Nanobody design against an actinomycete carrier domain

A negatively charged glutamate projected from a loop of the target, a carrier domain-containing protein from Actinomycetes, beside a patch of leucines. The binder was a nanobody of 117 residues, numbered here sequentially rather than by an antibody convention. All structures and binding outcomes were computed, not measured.

Target sequence: MTTTTPLVEQLRALPRPERRSRVEELARTEFRTALLMSEDEDVPLDQNYFDLGLTSLRVTEIKQRLEAQLGCAIDTAVLFAVPTLGRLVEYLQNEILPKLTGEATAAQPKAASTVPAGRKALVTDLLNDLYKD

Starting nanobody: QVQLVESGGGLVQAGGSLRLSCAASGITLDSARNAWYRQDPGKQRALVARILLRSGTQYDDSVKGRFTISRDNAKNTVHLQMNSLKPEDTAVYYCNAADLQELKSYWGQGTQVTVSS

A model of the two together, with the target as the first chain:
Amino acid sequence: MTTTTPLVEQLRALPRPERRSRVEELARTEFRTALLMSEDEDVPLDQNYFDLGLTSLRVTEIKQRLEAQLGCAIDTAVLFAVPTLGRLVEYLQNEILPKLTGEATAAQPKAASTVPAGRKALVTDLLNDLYKD
Amino acid sequence: QVQLVESGGGLVQAGGSLRLSCAASGITLDSARNAWYRQDPGKQRALVARILLRSGTQYDDSVKGRFTISRDNAKNTVHLQMNSLKPEDTAVYYCNAADLQELKSYWGQGTQVTVSS
């Protein structure tokens, strides 16, 4: 379950391309601060951020701050399995942002679906009915 | 008290070389992230080169292939070898050490590099 925060209200008011940019900048800002980088410094998207100097504790703190601002849980595995800013931004843009703004697609929202085609269509319809008021 | 002292700046003709040095006391550079930044008048400091905490280096695109950052752990110094200097490289250069466990960043006083055409 997600909680509406002031940031989520701002995201919903933006045009769709600006929502993605806003979420990317949110993540970039958290990493610049944690890495003691300048406000305008470019955090490399593909660099392992443990090589840049983050610790597991600092990554967990970033996760918690992002969760508070977005009002929803972030999968811990995203931050530690492939520990790059680019992976996190991709996750926030493609998995979290649609949940916050109601823009989930009707089919195949992620490549991780292993449900057979017939069942997937049925399950999707049932879930949509359950979450509609 | 942590102190970083830069040296090796000066006036040099375009195409020349300089080697900047930064001597540290009160901190072990090996345990911090080390970098050189530059500052132009009226602007924020901009990254020139960085030694990553675990392994690797980063360079601003304008200096790749011309500048090399290195650290001498025995002397507790970090260096910036500046080759093929251009007038655009003229700036004050600052040594930086970032302690990401304590969330403290330390800066030297800066050393002027001036490249004449």
């Amino acid at each position: 379950m997600t909680t509406t925060t002031p940031l989520v209200e701002q995201l919903r008011a933006l045009p769709r391309p600006e929502r993605r940019s806003r979420v990317e900048e949110l993540a970039r800002t958290e990493f610049r601060t944690a890495l003691l980088m300048s406000e305008d410094e470019d955090v490399p998207l593909d660099q392992n951020y443990f090589d840049l100097g983050l610790t597991s504790l600092r990554v967990t703190e970033i996760k918690q701050r992002l969760e508070a601002q977005l009002g929803c849980a972030i999968d811990t595995a995203v931050l530690f399995a492939v520990p790059t800013l680019g992976r996190l931004v991709e996750y926030l843009q493609n998995e979290i942002l649609p949940k916050l703004t109601g823009e989930a697609t009707a089919a195949q929202p992620k490549a991780a679906s292993t449900v057979p085609a017939g069942r997937k269509a049925l399950v999707t319809d049932l879930l949509n009915d359950l979450y509609k008021d | 008290q942590v102190q970083l002292v830069e040296s090796g700046g000066g006036l040099v003709q375009a195409g020349g070389s300089l080697r900047l040095s930064c001597a540290a006391s009160g901190i072990t550079l090996d345990s911090a992230r080390n970098a050189w930044y530059r500052q132009d008048p009226g602007k924020q400091r901009a990254l020139v080169a960085r030694i990553l905490l675990r392994s690797g280096t980063q360079y601003d695109d304008s200096v790749k292939g011309r500048f090399t950052i290195s650290r001498d752990n025995a002397k507790n110094t970090v260096h910036l070898q500046m080759n093929s200097l251009k007038p655009e490289d003229t700036a004050v250069y600052y040594c930086n050490a970032a302690d990401l466990q304590e969330l403290k960043s330390y800066w030297g006083q800066g050393t002027q590099v001036t490249v004449s055409s």

That glutamate, E41, initially formed a salt bridge with binder R50 and a hydrogen bond with binder Y37. Binder R33 hydrogen-bonded to the backbone of target L35 and L52, while CDR2 lay around target D51 and CDR3 covered target L36 and R58. Each design was compared with the parent sequence, the best found up to that point, and only improvements were carried forward.

Q101K received a neutral predicted verdict. This CDR3 position hydrogen-bonded to target R58 through its backbone, which lysine could do just as glutamine had.

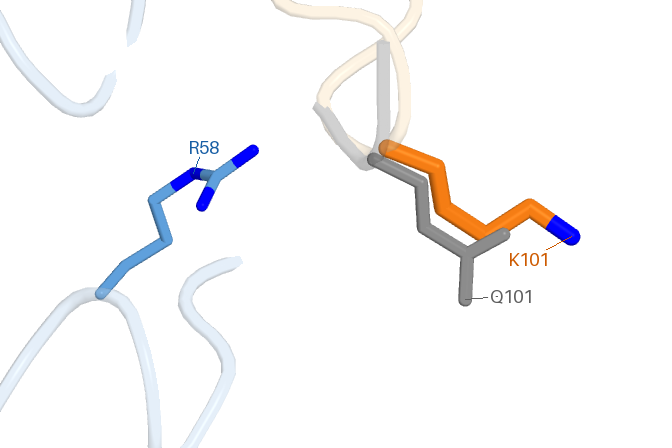
Q101K beside target R58, with the old side chain gray, the new one orange and target residues blue. The close-ups each come from a single predicted structure, whose polar contacts are dashed; some don't hold up in repeat predictions, and the text doesn't count them.

Relative to the parent sequence, S105V gave an equivalent predicted binder. Valine rested against target L36 as serine had, although the bond from binder Q101 to target R58 disappeared. Extra hydrophobicity at this CDR3 position brought no evident benefit.

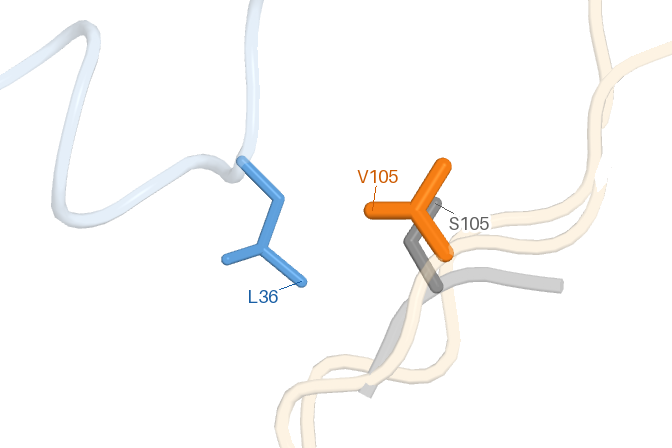
S105V beside target L36.

With R33L+R54Y+A98S, the computed outcome was a decline. Leucine at CDR1 position 33 could not supply arginine's hydrogen bonds and only grazed target L35 and L52. Tyrosine lost the contact with target F50 but gained a backbone bond to D51, while serine still touched target L36. The missing arginine bonds were a plausible, though unisolated, cause.

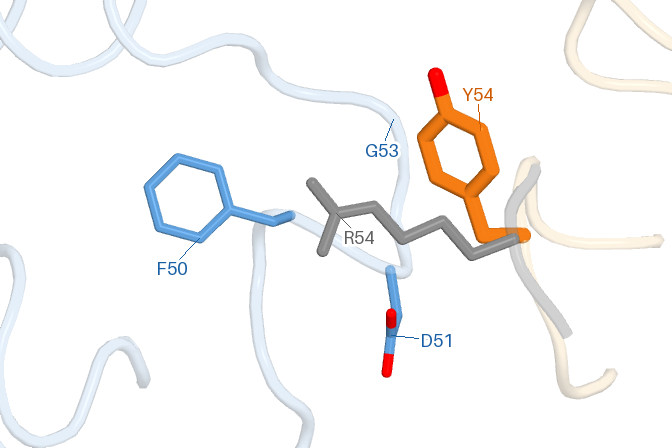
R54Y with target F50, D51 and G53.

When the binder took on Q101A, its predicted engagement was preserved. The backbone bond to target R58 survived again, suggesting that the side chain here mattered little.

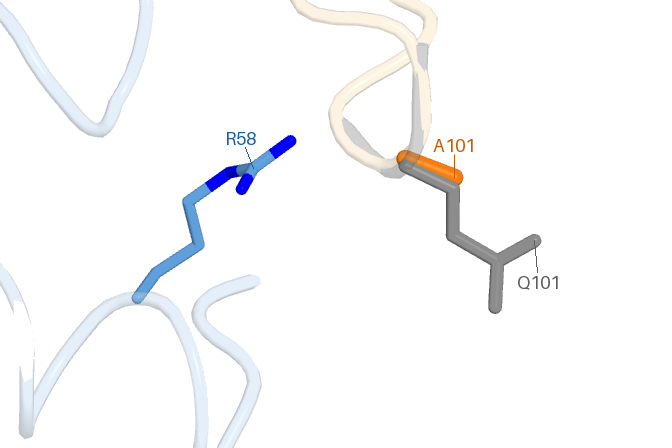
Q101A beside target R58.

The modelled verdict on R50M+L52A+S55K, all in CDR2, was a large loss. No reliable pose emerged. Methionine could not form the salt bridge to target E41, and alanine offered less surface than the leucine that had lain against target Q47, D51 and L52. Binder S55 had only brushed target D51, but the three effects could not be separated.

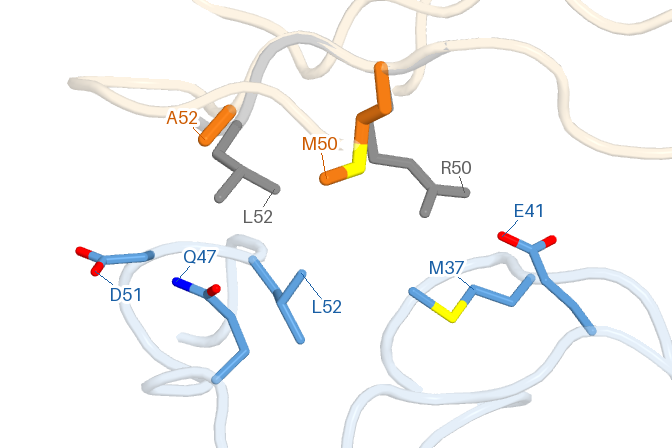
L52A+R50M laid onto the earlier design's pose, with target M37, E41, Q47, D51 and L52.

Compared with the parent sequence, R54N made a better predicted binder. Arginine had leaned on target F50 and D51 without a salt bridge. Asparagine kept the D51 contact and added a hydrogen bond to it, while binder Q58 gained one to target Q47. A short amide apparently suited this polar edge, and R54N entered the parent sequence.

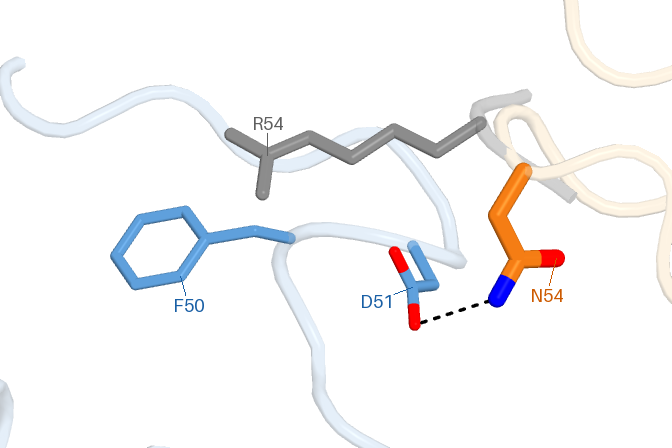
R54N with target F50 and D51.

The substitution R50W brought a steep decline in computed binding. Tryptophan settled against target M37 and L52, but the salt bridge to E41 was gone, as were bonds from binder R33 and L53 to the backbone of target L52 and D51. New hydrophobic contact evidently could not compensate for the lost charge pair and disturbed neighbors.

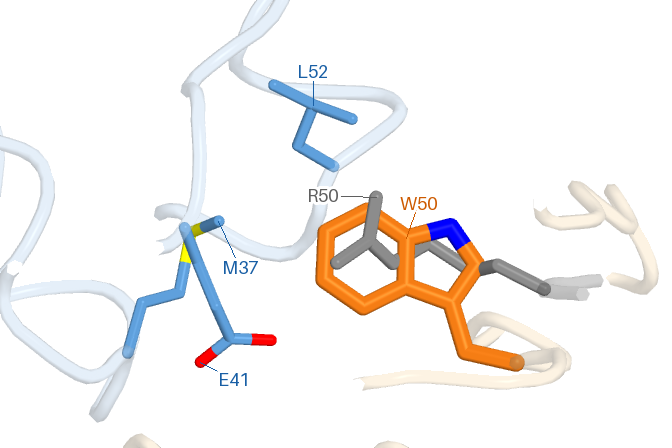
R50W with target M37, E41 and L52.

With R33D+L52F+L53D, engagement was expected to be severely impaired. The complex could not be modelled with confidence. Aspartates replaced the arginine bonded to target L35 and L52 and the leucine beside target G53, while phenylalanine enlarged position 52. Adding negative charge near an already acidic surface may have been unfavorable.

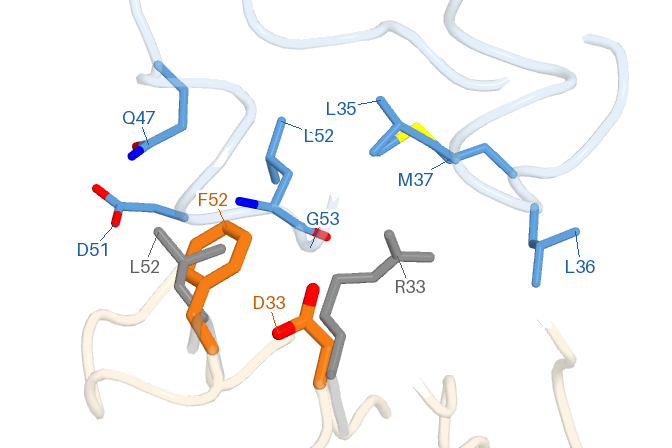
R33D+L52F laid onto the earlier design's pose, with target L35, L36, M37, Q47, D51, L52 and G53.

R33K+L53F+L100F was scored as a large predicted loss. Again, no dependable pose was found. Lysine retained the charge of R33 without its branched hydrogen-bonding group, and rings replaced leucines that had touched target G53 and, for L100, also L35 and L36. The responsible substitution remained unidentified.

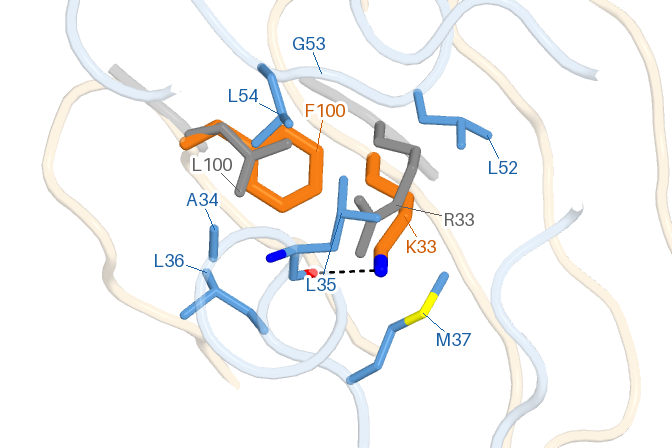
L100F+R33K with target A34, L35, L36, M37, L52, G53 and L54.

Against the parent sequence, R33M+L52W+L100F was modelled as an equivalent binder. Methionine gave up arginine's hydrogen bonds, and binder N54 lost its side-chain bond to target D51. Tryptophan, however, shifted from target Q47 and D51 toward L35, M37 and P44, keeping L52, while phenylalanine retained the contacts of L100. Hydrophobic gains may have offset polar losses, so R33 was not indispensable in every setting.

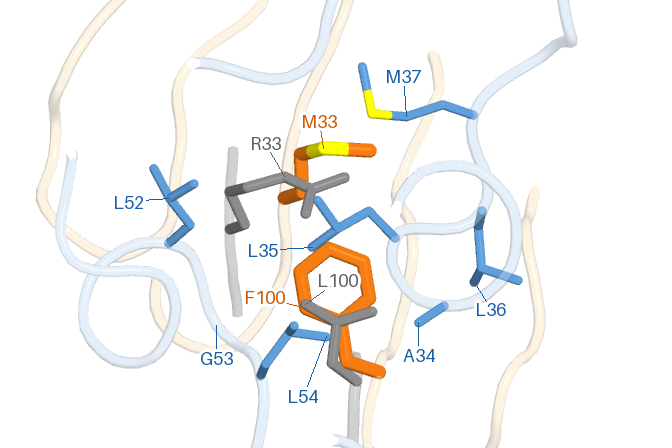
L100F+R33M with target A34, L35, L36, M37, L52, G53 and L54.

For R50I+L52I, the predicted result was a sharp decline. No credible pose was obtained. Isoleucine's branching might have altered the fit at position 52, but the clearer pattern was that every design lacking binder R50, the partner of target E41, had fared very poorly.

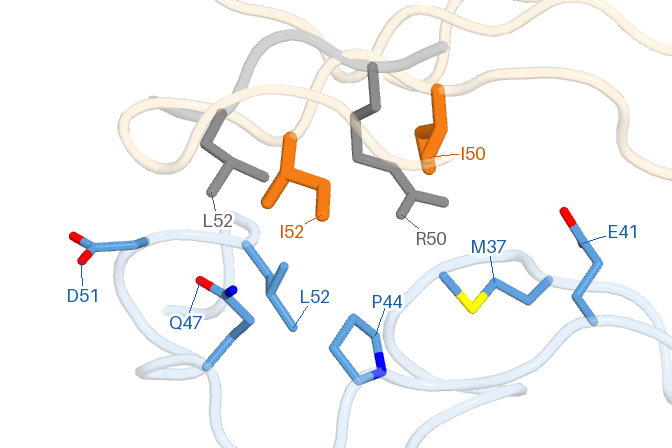
L52I+R50I with target M37, E41, P44, Q47, D51 and L52.

Once the binder carried G56F, its expected engagement was impaired. This CDR2 glycine had made no steady contact, and the ring scarcely reached target Q47, while binder L53 lost contact with target G53. In this setting, the added bulk seemed to disturb the loop for little return.

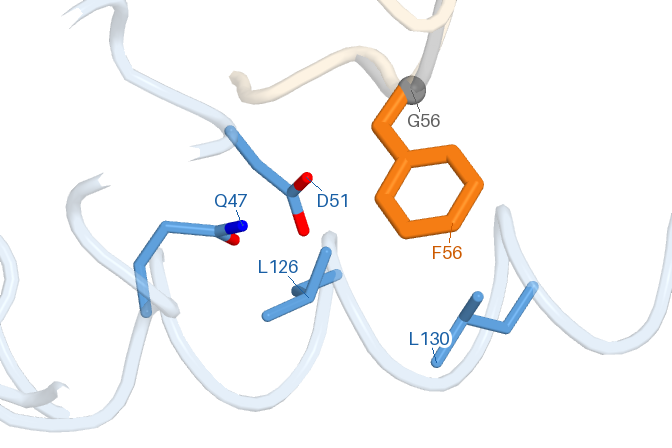
G56F, with the old binder laid onto the new pose, and target Q47, D51, L126 and L130.

The computed verdict on N54Y+L100Y+S105L was a heavy loss. The binder could not be placed reliably. The design removed the amide bonded to target D51 and enlarged both CDR3 side chains lying on target L36, so either lost bonding or crowding could have contributed.

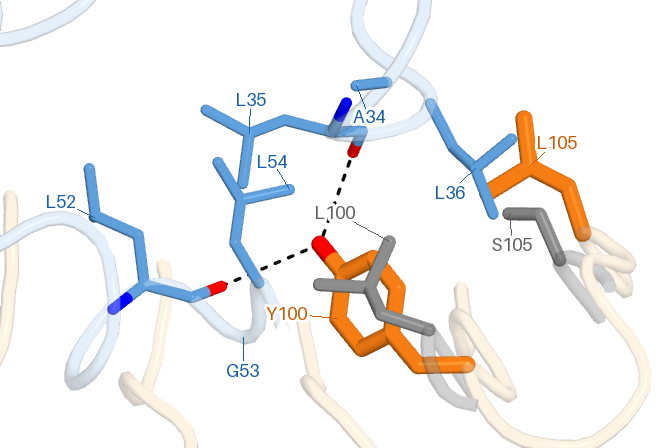
L100Y+S105L with target A34, L35, L36, L52, G53 and L54.

S105G left the binder equivalent to the parent sequence in the prediction. Glycine almost abandoned target L36, suggesting that serine's contact there had contributed little.

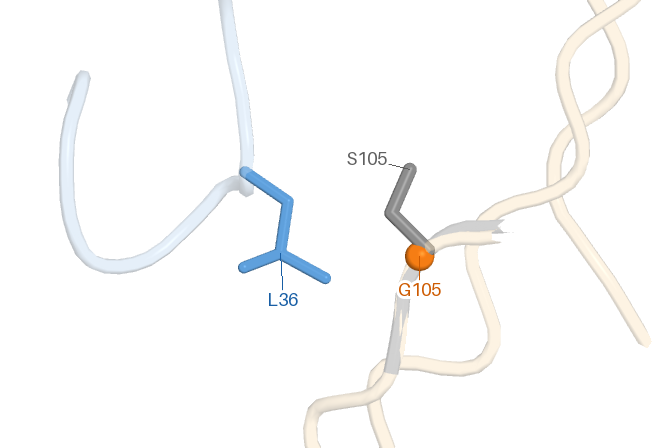
S105G beside target L36.

The CDR3 pair E102T+L103Q produced essentially no change in modelled binding. Threonine only skimmed target R58, where glutamate had made no steady contact. Glutamine kept leucine's contact with R58 and added hydrogen bonds to it and to the backbone of target A34. These contacts did not explain the absence of a gain.

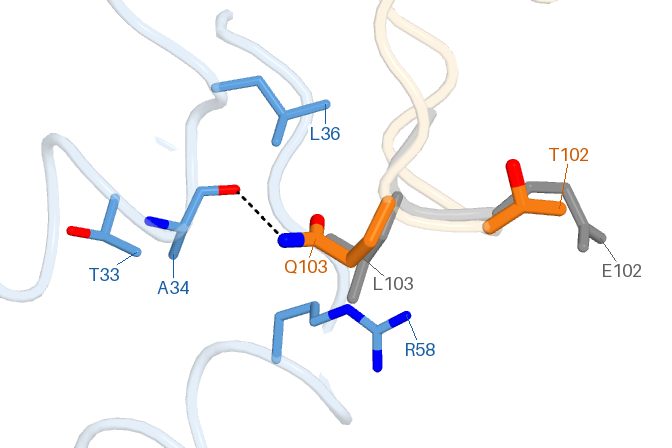
L103Q+E102T with target T33, A34, L36 and R58.

When the binder acquired L52W+K104R+S105Q, its predicted engagement was greatly enhanced. Tryptophan again spread across target L35, M37, P44 and L52, a hydrophobic surface suited to a broad ring. Glutamine added a hydrogen bond to the backbone of target L36, whereas R104, like the lysine before it, hardly touched that residue.

Nearby hydrogen bonds rearranged: binder R33 exchanged target L52 for L36, binder N54 exchanged target D51 for Q47, and binder Q58 reached the backbone of target D42, while binder L53 lost its bond to D51. Unlike the earlier tryptophan design, this one retained R33, which may have helped, though no substitution could be credited alone. All three joined the parent sequence.

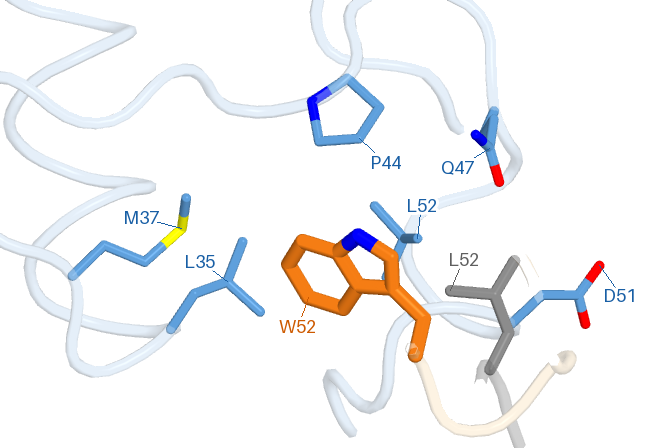
L52W with target L35, M37, P44, Q47, D51 and L52.

G56F+L100Y was scored as a predicted gain. Phenylalanine now lay against target P44 and Q47. Tyrosine kept leucine's contacts with target L35, L36 and G53 and added a hydrogen bond to the L35 backbone, although binder Q101 lost its bond to target R58. Both substitutions had appeared in poorer designs, so the rearranged interface may have accommodated them better, or tyrosine may have outweighed a continuing cost of phenylalanine. Both were retained.

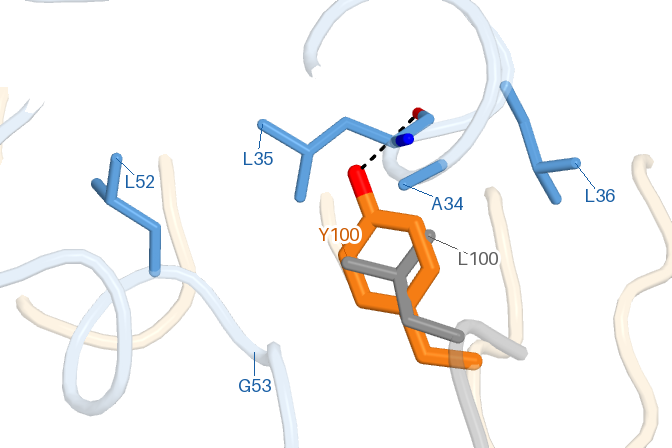
L100Y with target A34, L35, L36, L52 and G53.

Relative to this parent sequence, N54K+L103E made a poorer predicted binder. Lysine lost asparagine's hydrogen bond to target Q47 and bonded to D51 only through the backbone. Glutamate added a salt bridge to target R58, where leucine had simply rested. The new charge pair apparently did not repay the loss at position 54, though neither substitution was tested alone.

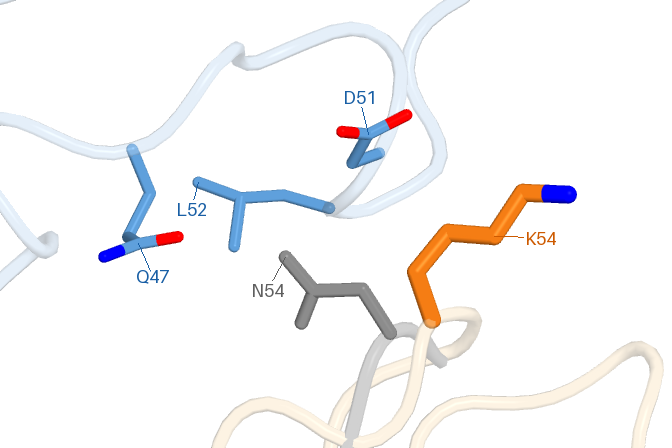
N54K with target Q47, D51 and L52.

The best design therefore carried L52W+R54N+G56F+L100Y+K104R+S105Q. It was predicted to bind far better than the starting nanobody, with a confidently modelled interface.

Final nanobody: QVQLVESGGGLVQAGGSLRLSCAASGITLDSARNAWYRQDPGKQRALVARIWLNSFTQYDDSVKGRFTISRDNAKNTVHLQMNSLKPEDTAVYYCNAADYQELRQYWGQGTQVTVSS

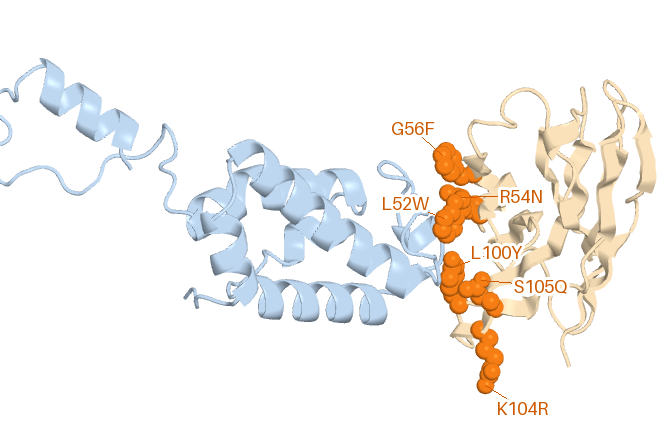
The final complex, with the target pale blue, the binder pale orange and side chains differing from the start as orange spheres.

The predictions favored, above all, arginine at binder position 50 paired with target E41, with binder Y37 alongside. They also favored, in combination, tryptophan at 52 over target L35, M37, P44 and L52, tyrosine at 100 over target L35, L36 and G53, and side chains that bonded to the backbone of that leucine pair, notably binder R33 and Q105. Position 54 did best with a short amide beside target D51 and Q47, while phenylalanine at 56 appeared useful only in company with other substitutions.

The computed results argued against hydrophobic replacements for binder R50 and, less cleanly, against long or aromatic residues at 54 and aspartates at 33 and 53. Binder position 101 was permissive, and extra polar bonds to target R58 brought no predicted advantage.